Q: How does an antibody grip a site where acidic and basic side chains crowd beside a small hydrophobic patch? The target is an AsnC family protein from Saccharopolyspora.

Target sequence: MGLQALIGVFAAAGTTREALTALLTEQEEIARAWTTAGSADALALIHARDSDHLEQIILRLQRTKAVVHTRTQILLTELVSRG

Starting antibody Fv: VH: EVQLVQSGAEVKKPGASVKVSCKASGYTFTIFFIYWVRQAPGQGLEWIGEIYAEDSDTNFNEKFKSRATLTVDTSTSTAYLELSSLRSEDTAVYYCARFNSNSYWGQGTLVTVSS VL: DIQMTQSPSSLSASVGDRVTITCKASQNIGLDLAWFQQKPGKAPKGLIYSASSLASGVPSRFSGSGSGTDFTLTISSLQPEDFATYYCQQASRTTVTFGQGTKVEIK

Here is the predicted structure of the unmutated complex.
């Protein structure tokens, strides 16, 4: 049992969708990820053991220069699940 | 699959230079650092430096900064380490690597420095 | 610069033993700690990243723990293929430092 979070990823100018996909694919803690029609370039669903592990995932993402910054939301109670 | 394939073994005389290549495949080369690490016979692992493939930004172990040059050729997905003013204590296996959640290492390049 | 100190430098063990290797960082590195296995004549192989995350394809008998400055690699039941040298590594920010290594030998 751990925690789930959504990480908004803000990519450096010129980062292609293919490159962003490759970066996110390399992160084994990412369960799913999408491009969005919002301010972030991608939104990634993360499974982490705890908040310290979540912080390390964020730091690892930010080690590549393709990621300018991130915005994280920890998911608490699941209100609806339809399958 | 991710592969890092290095150039072959080299024998050099003291004072010479060596240039080791590392060709990457199976991943997006430009968005990851390539790391260079060496291992002298019977010794541990020693970091030399790293280069970001997209913009050639580098960081070095201070021990090597004056003698090591790191470059990349993004058109061939190849990284290079050049080490100058070689001495006998530079005899080692030189590795390239890419670190993230999973780590990938080249097969190593033996550089022997002897008279 | 960050110094990484492993203990012990070597150990002898039998198949089936529980083996514990420690790594101490000279300053707080959070969870930015990896463990590698190296067999003679081979390149290192990643075992653990982020202090306790198991790398792909690594058997579950390997585990990592710790944070900050004190870290541990544990092999719960040593197998014949586990006789090797083990290195810890920190790669926080722009520097990379390895521990000096721990050789695990057959008793």
């Amino acid at each position: 049992m751990g925690l789930q979070a959504l990480i908004g990823v803000f990519a450096a100018a010129g980062t292609t969708r293919e490159a962003l996909t490759a970066l996110l694919t390399e992160q084994e803690e990412i369960a799913r990820a999408w491009t969005t029609a919002g301010s972030a370039d991608a939104l990634a669903l993360i499974h982490a053991r705890d908040s310290d592990h979540l912080e390390q995932i964020i730091l690892r993402l930010q080690r590549t220069k393709a990621v300018v910054h991130t915005r994280t939301q920890i998911l608490l109670t699941e209100l609806v699940s339809r399958g | 699959e991710v592969q890092l394939v290095q150039s072959g073994a080299e024998v050099k005389k003291p004072g010479a230079s060596v240039k080791v290549s590392c060709k990457a495949s199976g991943y997006t080369f430009t968005i990851f650092f390539i790391y260079w690490v060496r291992q002298a016979p019977g010794q541990g692992l020693e970091w030399i430096g790293e280069i970001y493939a997209e913009d050639s930004d580098t960081n070095f172990n201070e021990k090597f900064k004056s003698r090591a040059t790191l470059t990349v050729d993004t058109s061939t997905s190849t990284a290079y380490l050049e080490l100058s003013s070689l001495r006998s204590e530079d005899t080692a296996v030189y590795y390239c690597a890419r670190f993230n959640s999973n780590s990938y290492w080249g097969q190593g390049t033996l550089v022997t420095v002897s008279s | 610069d960050i110094q990484m100190t492993q203990s012990p430098s070597s150990l002898s063990a039998s198949v089936g033993d529980r083996v514990t290797i420690t790594c101490k960082a000279s300053q707080n590195i959070g969870l930015d700690l990896a463990w590698f296995q190296q067999k003679p004549g081979k390149a290192p192989k990643g075992l653990i990243y982020s202090a306790s995350s198991l790398a792909s394809g690594v058997p579950s008998r390997f585990s990592g723990s710790g944070s900050g400055t004190d870290f541990t690699l544990t092999i719960s039941s040593l197998q014949p293929e586990d006789f090797a040298t083990y290195y810890c590594q920190q790669a926080s920010r722009t520097t990379v430092t390895f521990g000096q290594g721990t050789k695990v030998e057959i008793k």

A: It has to match charges and repay the cost of stripping water from polar groups. Every structure, gain, loss and tie here is computed rather than measured. HC and LC mark the antibody's heavy and light chains, and unmarked residues are the target's. Numbering is sequential along each chain.

Q: Should I prioritize HC Tyr52 to Leu with LC Asp32 to Tyr?

A: No, predicted binding falls sharply. HC Tyr52 lies against Thr64 and Lys65 and hydrogen-bonds to their loop, while LC Asp32 pairs with Arg63. The changes remove a hydroxyl and a charge, but the mutant cannot be placed reliably, so the cause is uncertain.

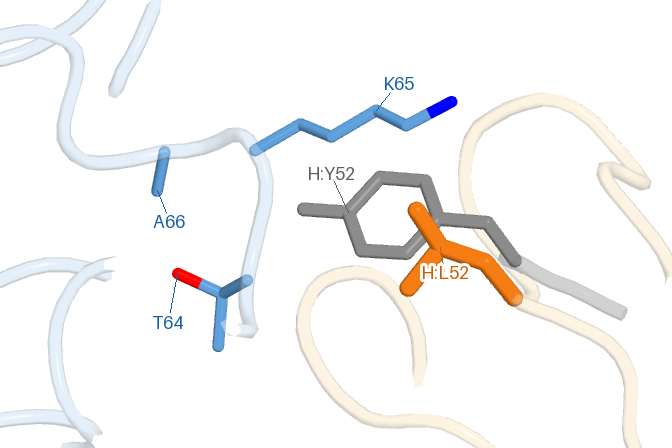
HC Tyr52 to Leu, old side chain gray and new orange, with target Thr64, Lys65 and Ala66 in blue. Dashes in these pictures mark polar contacts in a single prediction; the text counts only contacts that most of the models share.

Q: How does HC Phe33 to Trp affect the bound state?

A: It is predicted to be stabilised. Phenylalanine only grazes Arg63, whereas tryptophan rests against it and hydrogen-bonds to its backbone, probably thanks to the larger ring and its NH donor. This mutant replaces the start as the reference, on which further changes build.

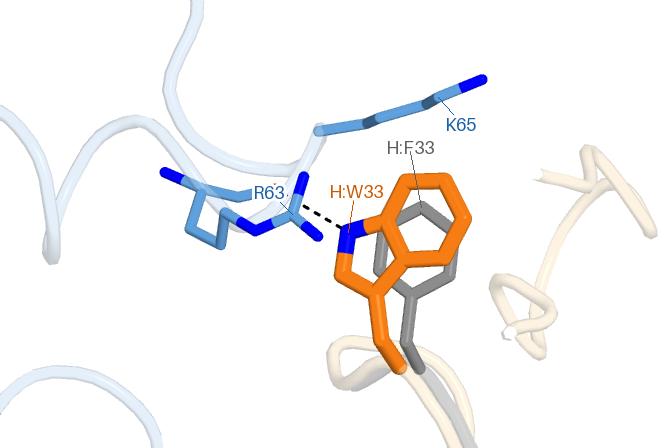
HC Phe33 to Trp, with Arg63 and Lys65.

Q: Imagine LC Tyr49 to Phe with LC Ser53 to Leu. How would affinity compare?

A: Predicted affinity is lower than the reference's. LC Phe49 keeps Arg60 but loses Glu28, and LC Leu53 trades a hydrogen bond with Arg49 for contact with His53. LC Ser50 also loses its bond to Arg49, suggesting that this edge prefers polar partners.

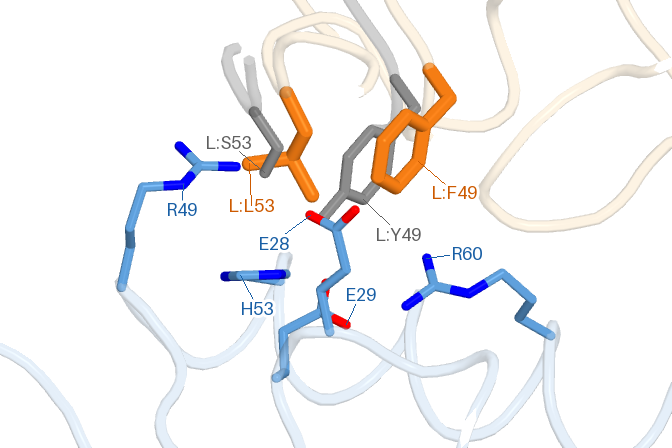
LC Tyr49 to Phe and LC Ser53 to Leu, with Glu28, Arg49, His53 and Arg60.

Q: What is your verdict on HC Ile31 to Ser with HC Asp55 to Glu?

A: A large predicted hindrance. HC Ile31 covers hydrophobic Ala19, Leu23 and Ala66, and HC Asp55 pairs with Lys65. Serine may be too small and polar, or glutamate too long, but no dependable bound structure emerges to say which.

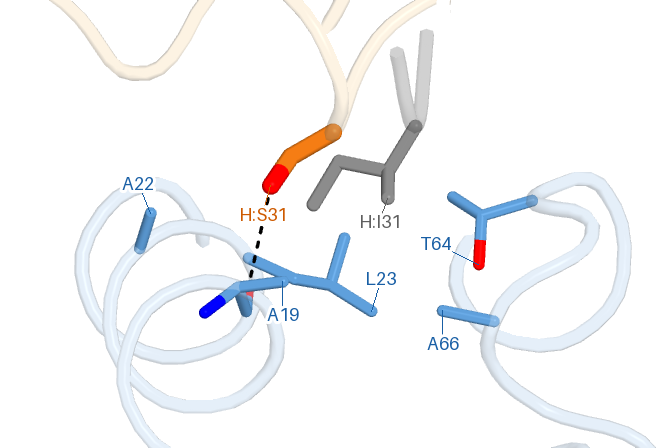
HC Ile31 to Ser, with Ala19, Leu23 and Ala66.

Q: Does HC Phe32 to Asn with HC Asp57 to Tyr deserve priority?

A: No, expected binding drops steeply. The changes remove a ring lying on Leu23 and Glu26 and a charge paired with Lys65. Either could matter, and how this mutant sits is unresolved.

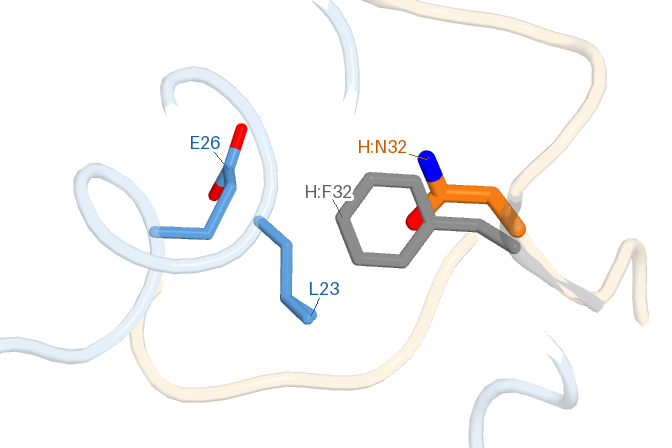
HC Phe32 to Asn, overlaid on the reference pose, with Leu23 and Glu26.

Q: What do HC Asn102 to Arg and LC Ser52 to Ala do to the complex?

A: They stabilise it in the prediction, making this the reference. HC Arg102 turns a hydrogen bond with Glu28 into a salt bridge, while LC Ala52 gives up a hydrogen bond to Arg49. A positive charge plausibly suits the acidic loop, though neither change is tested alone.

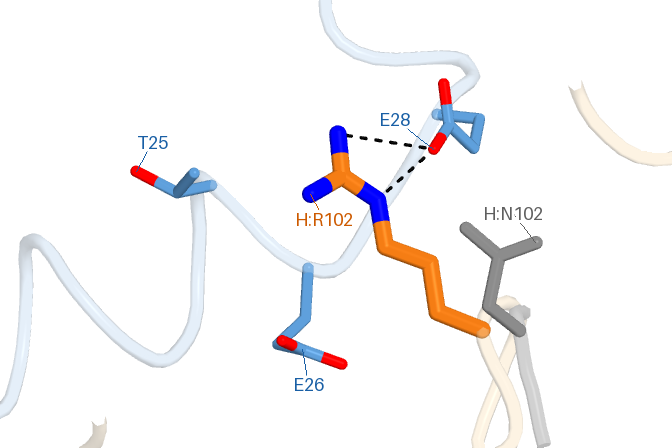
HC Asn102 to Arg, with Thr25, Glu26 and Glu28.

Q: Suppose we change HC Tyr52 to Thr and HC Tyr104 to Gly. Where does affinity land?

A: Far below the reference, as modelled. Neither new residue holds a steady contact. HC Tyr104 only brushes Glu26, so losing HC Tyr52's bonds to Thr64, Lys65 and Ala66 seems the likelier cause, though glycine could also loosen its own loop.

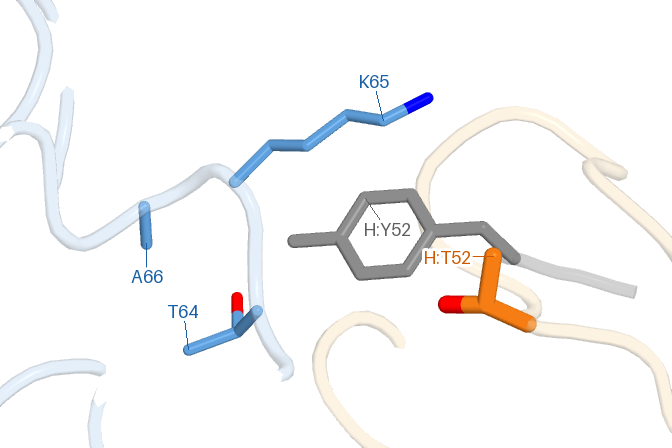
HC Tyr52 to Thr, with Thr64, Lys65 and Ala66.

Q: Is HC Ile31 to Val a help or a hindrance?

A: Neither, really, by prediction. The shorter valine loses Leu23 but keeps Ala19, Ala66 and the backbone bond to Thr64. A smaller hydrophobic group apparently suffices, but ties are not carried forward.

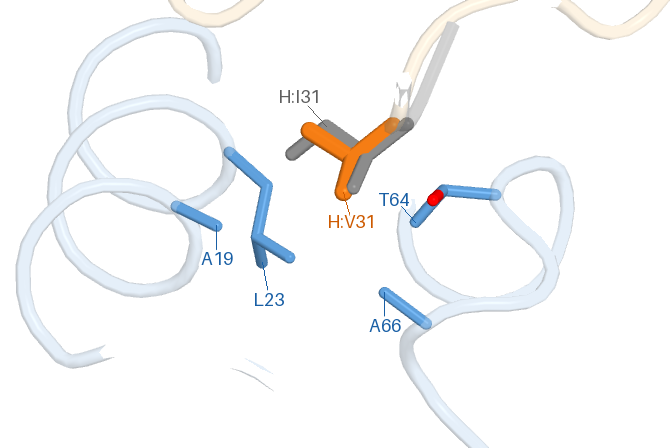
HC Ile31 to Val, with Ala19, Leu23, Thr64 and Ala66.

Q: Should I favor HC Arg102 to His with LC Ser50 to Asn?

A: No particular reason; computed binding is about the same. Histidine's hydrogen bonds to Glu26 and Glu28 may offset the lost salt bridge. LC Asn50 preserves serine's bonds to Arg49 and Arg60.

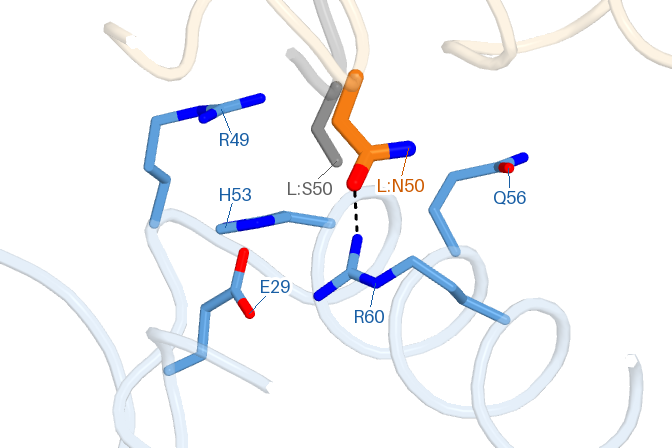
LC Ser50 to Asn, with Arg49, Gln56 and Arg60.

Q: How would you characterise LC Tyr49 to Asn with LC Arg93 to Glu?

A: The modelled complex is about as stable. LC Asn49 scarcely reaches Glu28, Glu29 and Arg60, which tyrosine covers, and LC Glu93 loses a backbone bond to Arg63. New contacts from HC Asn100 and HC Ser101 to Glu26 may compensate.

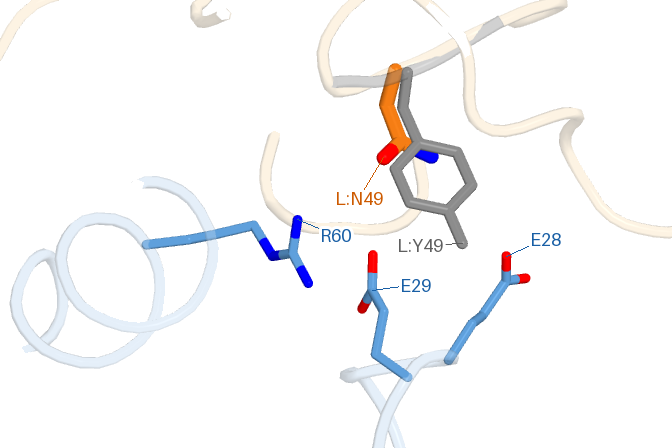
LC Tyr49 to Asn, with Glu28, Glu29 and Arg60.

Q: Picture HC Thr28 to Ile with HC Arg102 to Asn. How does that compare?

A: Expected affinity is comparable. Isoleucine spreads from Ala19 onto Ala22, while asparagine swaps the Glu28 salt bridge for a hydrogen bond. LC Asp32 also regains its pairing with Arg63, so gains and losses may cancel.

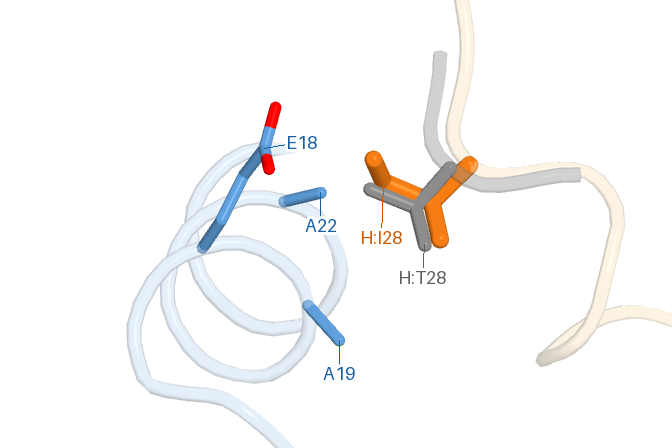
HC Thr28 to Ile, with Glu18, Ala19 and Ala22.

Q: Does LC Tyr49 to His help or hurt?

A: Neither, in the prediction. Histidine exchanges broad contact with Glu28, Glu29 and Arg60 for a hydrogen bond to Glu28. This framework position appears tolerant.

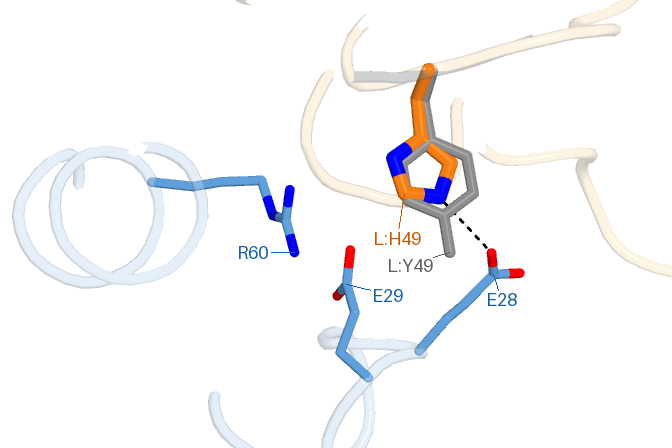
LC Tyr49 to His, with Glu28, Glu29 and Arg60.

Q: Would you prioritize HC Phe32 to Leu with LC Ala52 to Asp?

A: No, predicted binding is much weaker. LC Asp52 gains a salt bridge to Arg49, but HC Leu32 loses the ring's hold on Leu23 and Glu26, and HC Ile31 slips off Ala19 and Ala66. The patch may need an aromatic shape as well as hydrophobicity.

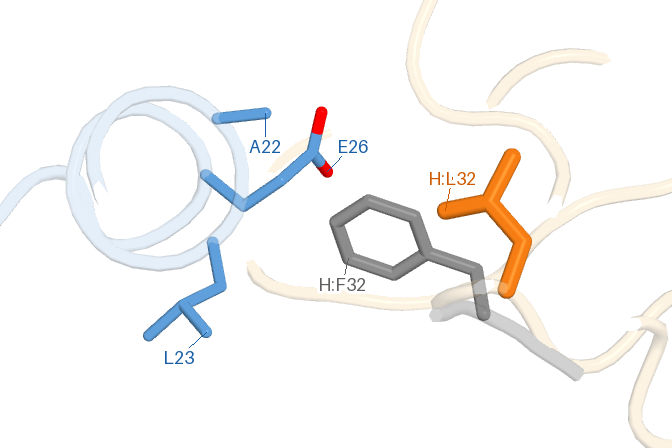
HC Phe32 to Leu, with Ala22, Leu23 and Glu26.

Q: How does the bound state respond to HC Ile31 to Pro with HC Asn100 to Gly?

A: It is computed to be more stable, and this becomes the reference. Proline keeps Ala19 and Leu23 but drops Ala66 and the Thr64 bond. Glycine surrenders a hydrogen bond to Gln27 and most contact with Arg60, while neighbouring HC Ser101 engages Glu28. Contacts alone do not explain the gain; altered loop shapes might.

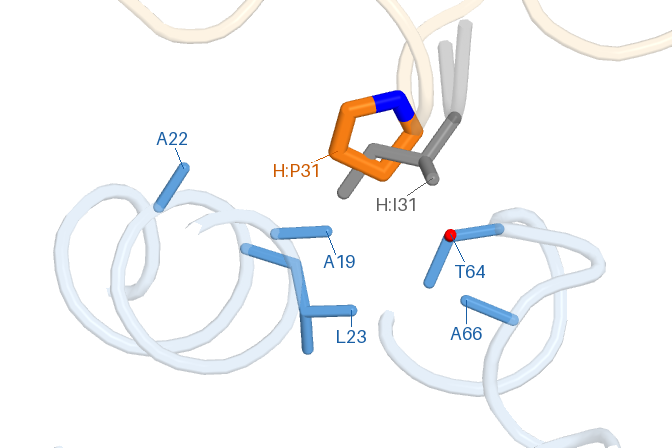
HC Ile31 to Pro, with Ala19, Leu23, Thr64 and Ala66.

Q: What affinity would you expect from HC Thr28 to Ile with LC Asp32 to Ser?

A: Roughly the reference's, as predicted. HC Ile28 touches Ala22 instead of Ala19, and LC Ser32 only skims Gln56, as the aspartate does. Trading one alanine contact for another seemingly matters little.

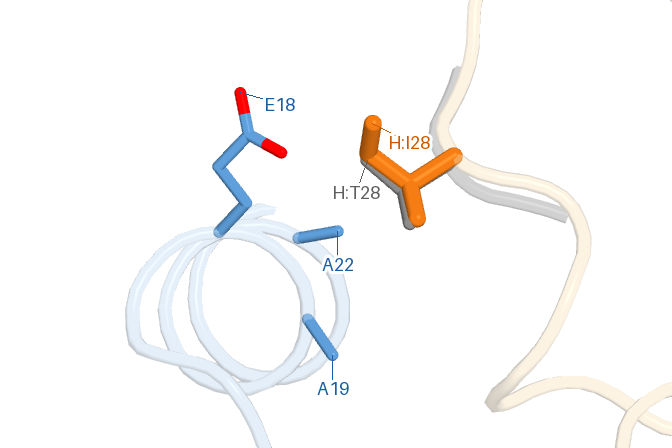
HC Thr28 to Ile, with Glu18, Ala19 and Ala22.

Q: And your verdict on HC Thr28 to Lys with HC Pro31 to Asp?

A: A major hindrance to modelled binding. Lysine retains Ala19. Aspartate restores the backbone bond to Thr64 but leaves Ala19 and Leu23, probably because a charge sits poorly on nonpolar surface.

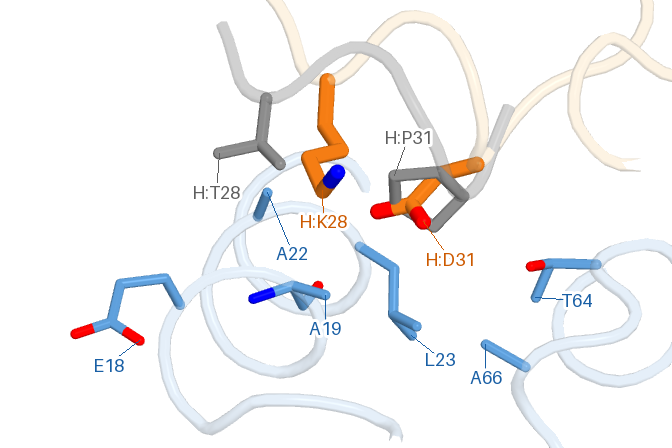
HC Thr28 to Lys and HC Pro31 to Asp, with Ala19, Leu23 and Thr64.

Q: Which design comes out best?

A: The one carrying HC Pro31, HC Trp33, HC Gly100, HC Arg102 and LC Ala52. It is predicted to bind far better than the start, with a confidently modelled interface.

Its sequence: VH: EVQLVQSGAEVKKPGASVKVSCKASGYTFTPFWIYWVRQAPGQGLEWIGEIYAEDSDTNFNEKFKSRATLTVDTSTSTAYLELSSLRSEDTAVYYCARFGSRSYWGQGTLVTVSS VL: DIQMTQSPSSLSASVGDRVTITCKASQNIGLDLAWFQQKPGKAPKGLIYSAASLASGVPSRFSGSGSGTDFTLTISSLQPEDFATYYCQQASRTTVTFGQGTKVEIK

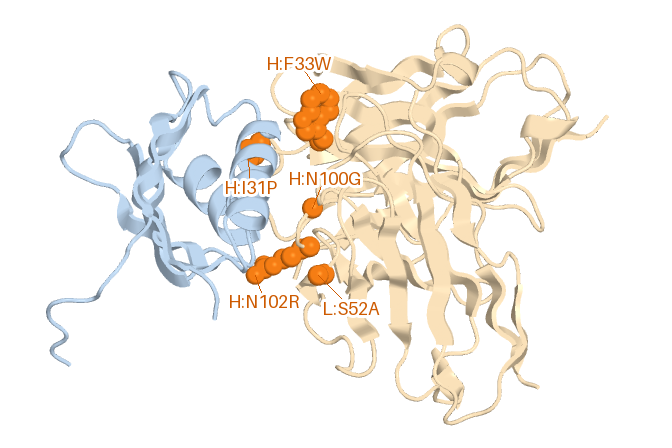
The whole final complex, target pale blue and antibody pale orange, with side chains that differ from the start as orange spheres.

Q: So what does this target want from a binder?

A: The predictions favor a nonpolar residue at HC 31 and phenylalanine at HC 32, covering Ala19, Ala22 and Leu23. Along Arg63 to Ala66 they favor rings that also hydrogen-bond, HC Trp33 and HC Tyr52, with HC Asp55 and HC Asp57 meeting Lys65. Acidic Glu26 and Glu28 suit cations or hydrogen-bond donors, such as HC Arg98 and HC Arg102, while small polar residues at LC 50 and LC 53 serve Arg49.

They disfavor polar residues at HC 31, losing the rings at HC 32 or HC 52, and making the light-chain edge greasier. Those warnings rest on paired changes, and only HC Trp33 shows a predicted gain on its own.